# A minibinder for a VOC domain-containing protein

Our target is a VOC domain-containing protein.

Target sequence: MTNPPPFHIAFPVDDLAAARKFYGSVLGCAEGRSAESWIDFNLYGHQIVAHYKAPSHSPSDLNPRSDLHRNRVDGHDVPVPHFGVVLDMDQWRALADRLTAAGVEFIIEPYLRFKGQPGEQATMFFLDPAGNALEFKAFADRSLLFAK

Starting minibinder: VSFSKTDYLESMALSVRRLATFAFARQVERHRGEGLSPEALFALAADKVRAYYTPRYNRLAPFVDRVLAEEFREALRRQ

Every structure and binding outcome here is a computed prediction rather than a measurement.

## Round 1: D7A/L19F/Y52N

We begin with a triple substitution, D7A/L19F/Y52N, which is predicted to strengthen binding. Ala7 gives up the aspartate's salt bridge to target Lys21 but stays against Ser25. Phe19 keeps target Pro55 and trades Asp14 for Leu62, a plausible partner for an aromatic ring. Asn52 retains target Leu62 but loses Asn63 and Ser66.

Elsewhere, binder Arg56 and Tyr57 gain contacts with target Leu127 and Asp128, while some along the binder's first helix disappear. We cannot credit any one substitution, and all three enter the parent sequence, the design we build on.

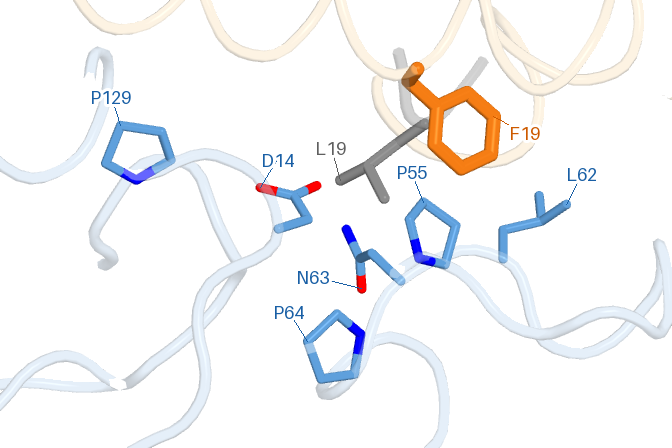
L19F near target Asp14, Pro55 and Leu62, with the old side chain gray, the new one orange and target residues blue. Only one of the repeated predictions is pictured each time, with dashes for its possible hydrogen bonds; a bond that most other predictions lack is treated as absent in the text.

## Round 2: S11A

The S11A variant is expected to bind more strongly. Serine and alanine both rest against target Lys21 and Phe22, so the contacts alone do not explain the gain. Perhaps alanine stabilizes the first helix and suits this largely nonpolar contact better than a hydroxyl does. We carry Ala11 forward.

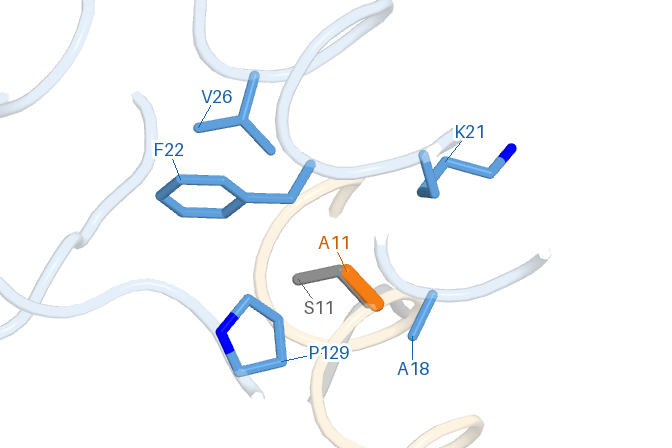
S11A beside target Ala18, Lys21 and Phe22.

## Round 3: F19L

Bearing F19L, the binder has about the same predicted affinity as the parent sequence. There, Phe19 lies against target Pro55, Asp61, Leu62 and Asn63, whereas leucine touches Asp14, Pro55 and Leu62. Either hydrophobic side chain seems adequate, which hints that L19F was not the main contributor in round 1. We keep Phe19.

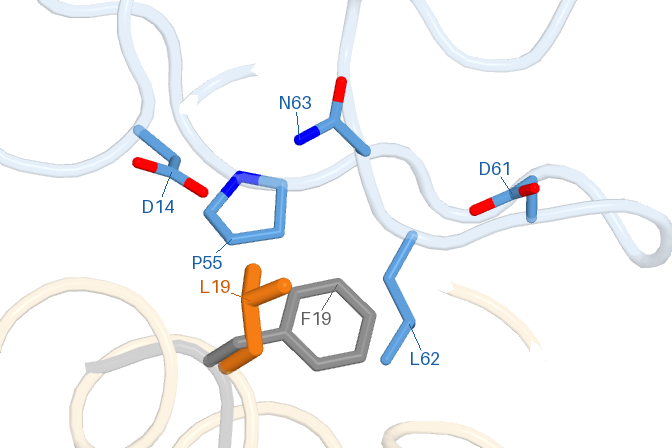
F19L among target Asp14, Pro55, Asp61, Leu62 and Asn63.

## Round 4: R59A

Predicted affinity for the R59A variant goes down sharply. Arg59, in the binder's third helix, lies along target Glu105, makes a backbone hydrogen bond to it, and forms a salt bridge with Glu109. Alanine only grazes Glu105, and binder Asn58 loses its backbone hydrogen bond too. This acidic loop apparently favors a long, positive side chain, and Arg59 stays.

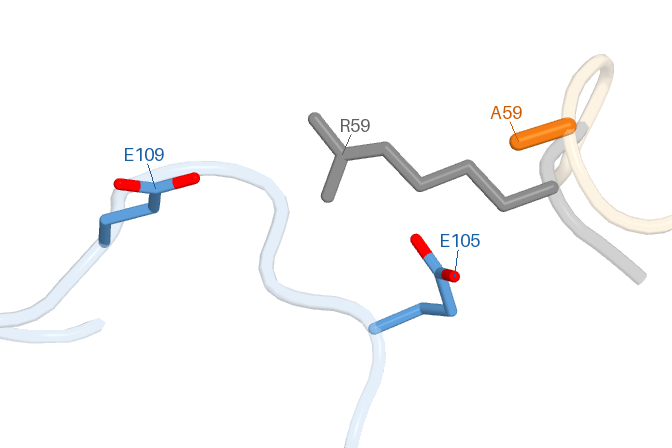
R59A opposite target Glu105 and Glu109.

## Round 5: R59K

Per the model, R59K probably leaves recognition of the target intact. Lysine still leans on target Glu105, although it lacks arginine's backbone hydrogen bond and the bridge to Glu109. So those particular bonds look dispensable, provided length and positive charge remain. The parent sequence is unchanged.

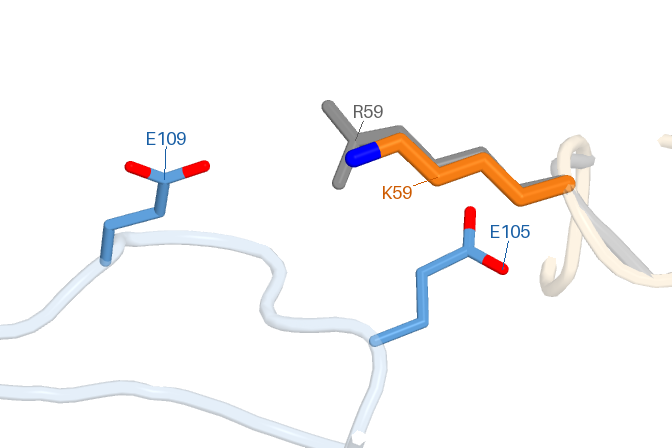
R59K opposite target Glu105 and Glu109.

## Round 6: Y8R

Introduced into the parent sequence, Y8R greatly loosens predicted binding. Tyr8, on the first helix, nestles against target Phe22, Gly103 and Val104 and hydrogen-bonds to the backbone of Glu105. The arginine variant cannot be placed reliably on the target. My inference is that this mostly nonpolar site accommodates a charge poorly. We keep tyrosine.

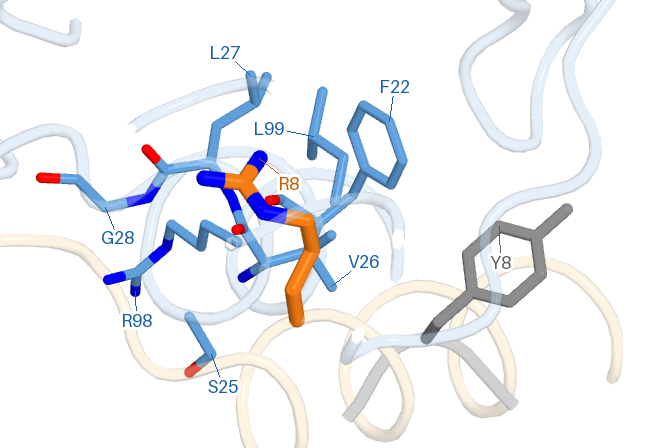
Y8R laid onto the parent's pose, near target Phe22, Val26 and Arg98.

## Round 7: R30H

A substitution late in the first helix, R30H, is predicted to weaken binding substantially. Arg30 forms a salt bridge with target Asp61, while histidine, shorter and mostly neutral, finds no lasting partner. New contacts appear at the helix's other end, with target Ala102 and Val26, but they seem not to make up for the lost charge pair. Arg30 remains.

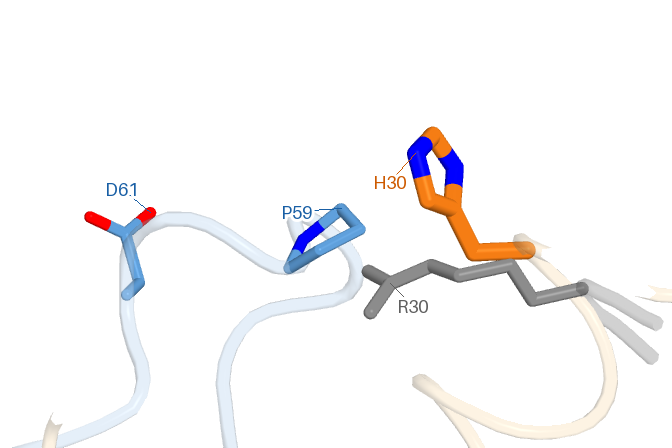
R30H near target Pro59 and Asp61.

## Round 8: R56E

The R56E variant is expected to bind far less strongly. This second-helix position keeps its contact with target Leu127, and glutamate even adds a salt bridge to Arg70. But the binder shifts, and its Tyr57 loses both its packing against target Leu127 and its hydrogen bonds to the backbone of Asp128 and Gly131. Those losses plausibly outweigh the new bridge and some added first-helix contacts. We stay with Arg56.

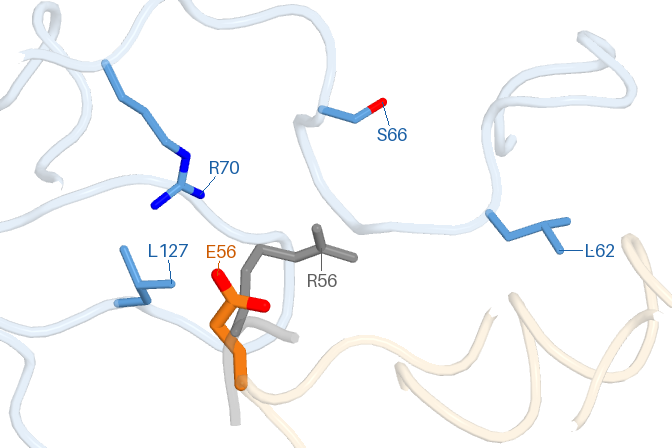
R56E among target Leu62, Ser66, Arg70 and Leu127.

## Round 9: Y8L

Bearing Y8L, the binder is predicted to hold the target much less strongly, and no dependable arrangement of the complex emerges. Leucine is nonpolar, so the charge in round 6 cannot be the whole story. Both replacements lack tyrosine's ring against target Phe22 and its hydroxyl, which suggests a need for this particular shape and hydrogen bonding. Tyr8 stays.

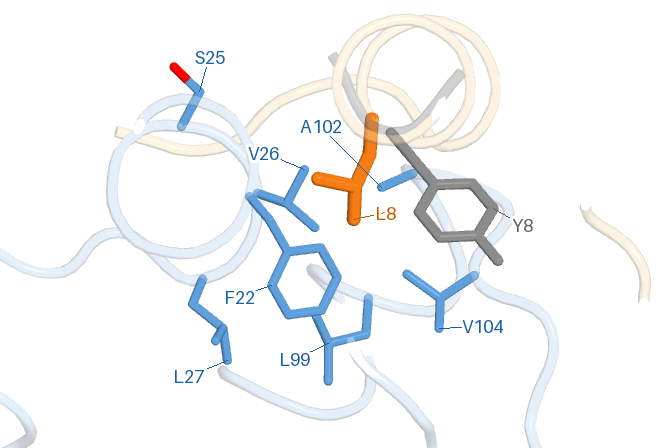
Y8L laid onto the parent's pose, near target Phe22, Val26 and Val104.

## Round 10: S15R

Predicted affinity for the S15R variant falls steeply. Ser15, midway along the first helix, hydrogen-bonds to target Asp14 and the backbone of Pro129. You might expect arginine to suit the nearby aspartate, yet the variant's position on the target becomes uncertain. There is probably too little room for it, and we retain serine.

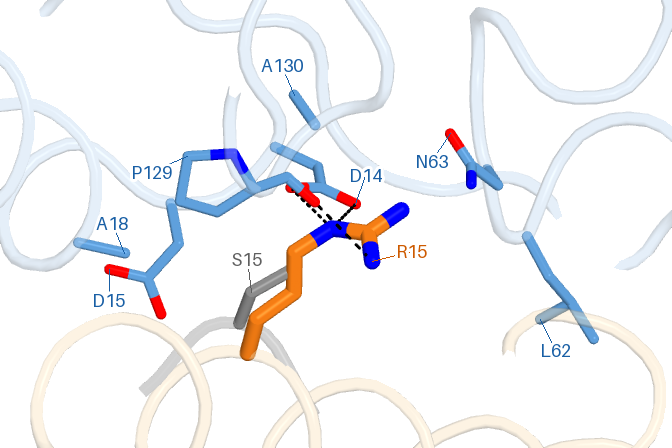
S15R near target Asp14, Asp15 and Pro129.

## Round 11: R59E

Per the model, R59E severely impairs recognition of the target. Where arginine engages target Glu105 and Glu109, glutamate hardly reaches Glu105. Repulsion between acids is a reasonable explanation, although neutral alanine also fares badly. Taken with lysine, the series points to a benefit from positive charge itself. We keep Arg59.

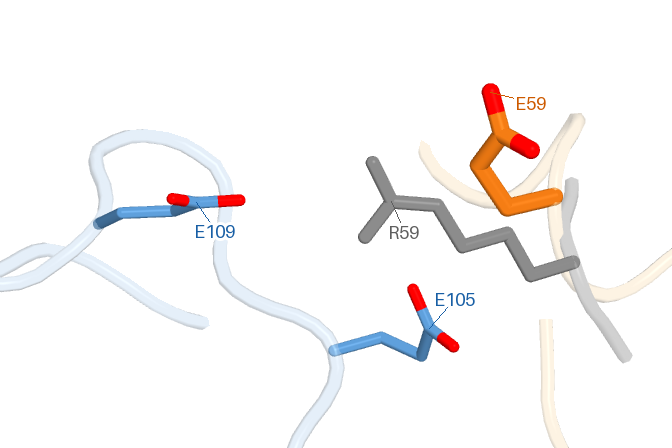
R59E opposite target Glu105 and Glu109.

## Round 12: M12P

Built into the parent sequence, M12P drastically loosens computed binding. Met12 rests on target Pro129, while the proline variant yields no trustworthy complex. Proline lacks the backbone amide hydrogen that a helix relies on, so it may distort the first helix as well as remove a hydrophobic contact. Methionine remains.

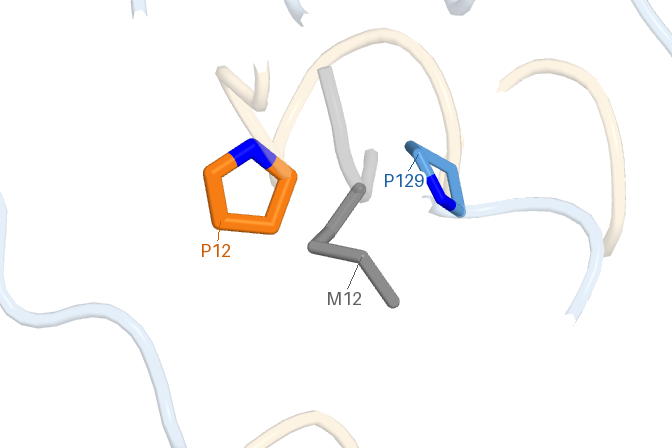
M12P laid onto the parent's pose, beside target Pro129.

## Round 13: E10Y

An acid-to-aromatic substitution, E10Y, is predicted to weaken binding greatly. Glu10, on the first helix, forms a salt bridge with target Lys21, which tyrosine cannot reproduce. We have no reliable picture of the new contacts, so the cause could be lost charge, added bulk or both. Glu10 stays.

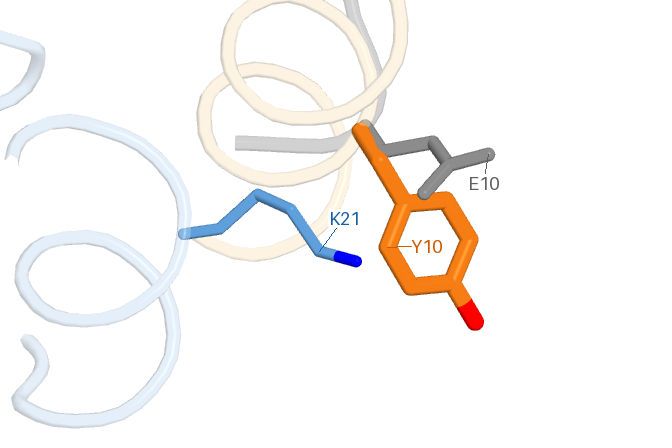
E10Y laid onto the parent's pose, beside target Lys21.

## Round 14: F19Y

The F19Y variant is expected to bind about as strongly as the parent sequence. Tyrosine keeps target Leu62 and Asn63 but lets go of Pro55 and Asp61, and binder Asn52 parts from Leu62. Leucine, phenylalanine and tyrosine thus perform similarly, suggesting that this stretch of the target accepts various bulky neighbors. We continue with Phe19.

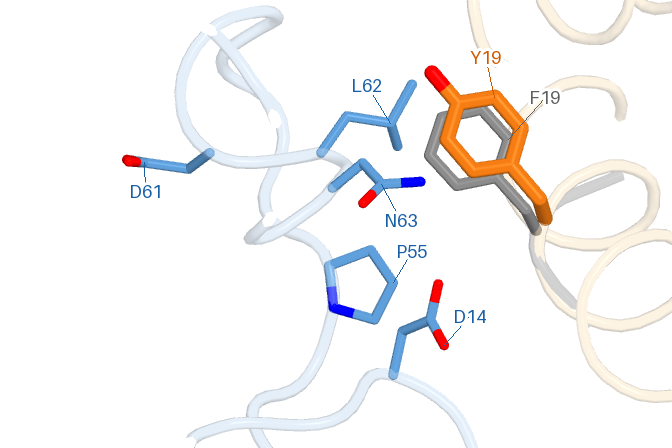
F19Y among target Pro55, Asp61, Leu62 and Asn63.

## Round 15: N58P

Bearing N58P, the binder is predicted to bind the target more strongly. Asparagine's backbone hydrogen bond to target Glu105 gives way to proline packing against the same residue. Why might proline help here when it hurts at position 12? Position 58 begins the third helix, where a rigid ring can set the backbone's shape without interrupting helical hydrogen bonds. Pro58 joins the parent sequence.

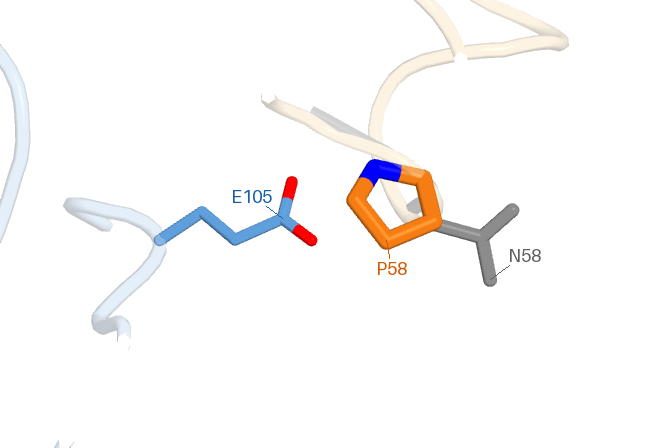
N58P beside target Glu105.

## Round 16: E10A

Predicted affinity for the E10A variant drops far below that of the new parent sequence. Alanine cannot make the salt bridge to target Lys21, and the binder finds no convincing placement. Since small and large replacements both fare badly, lost charge is a likelier explanation than bulk. We keep Glu10.

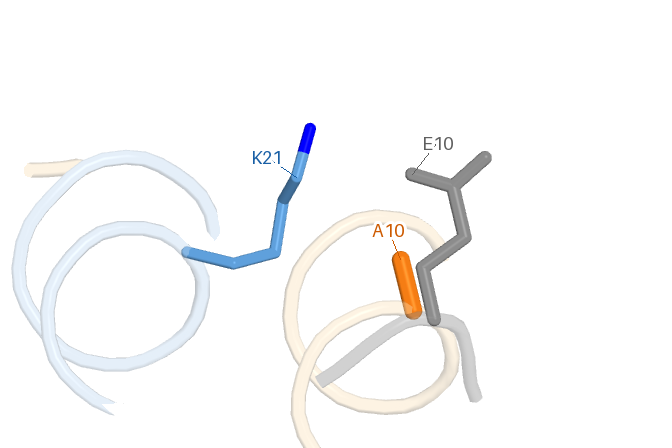
E10A laid onto the parent's pose, beside target Lys21.

## What the target wants from a binder

The best design in this series carries D7A/S11A/L19F/Y52N/N58P, and its predicted binding is far better than that of the starting design.

Final sequence: VSFSKTAYLEAMALSVRRFATFAFARQVERHRGEGLSPEALFALAADKVRANYTPRYPRLAPFVDRVLAEEFREALRRQ

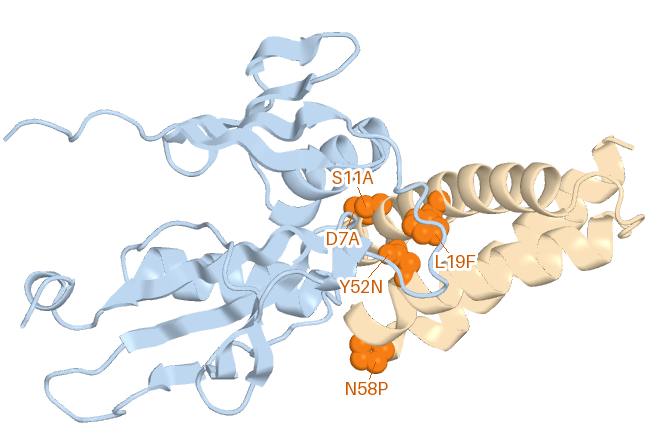
The final complex, with the target pale blue, the binder pale orange and side chains that differ from the start as orange spheres.

So what do the predictions favor? On the binder's first helix, they favor tyrosine at 8 against target Phe22 and Val104, and an acid at 10 facing Lys21. They prefer small residues at 11 and 15, alanine and serine respectively, with methionine at 12 against target Pro129. Binder Leu14 and Arg18 also contribute contacts, though neither is varied here. Position 19 accepts several bulky side chains, and arginine is preferred to histidine at 30, although neither position makes a clear contact in the final complex.

Further along, they favor Arg56 and Tyr57 against the target segment from Leu127 to Gly131, proline at 58 to open the third helix, and arginine or lysine at 59 facing the target's acidic loop.

They argue against replacing Tyr8 with leucine or arginine, neutralizing Glu10, crowding position 15, putting proline inside the first helix, trimming position 59 to alanine, or placing an acid at 56 or 59.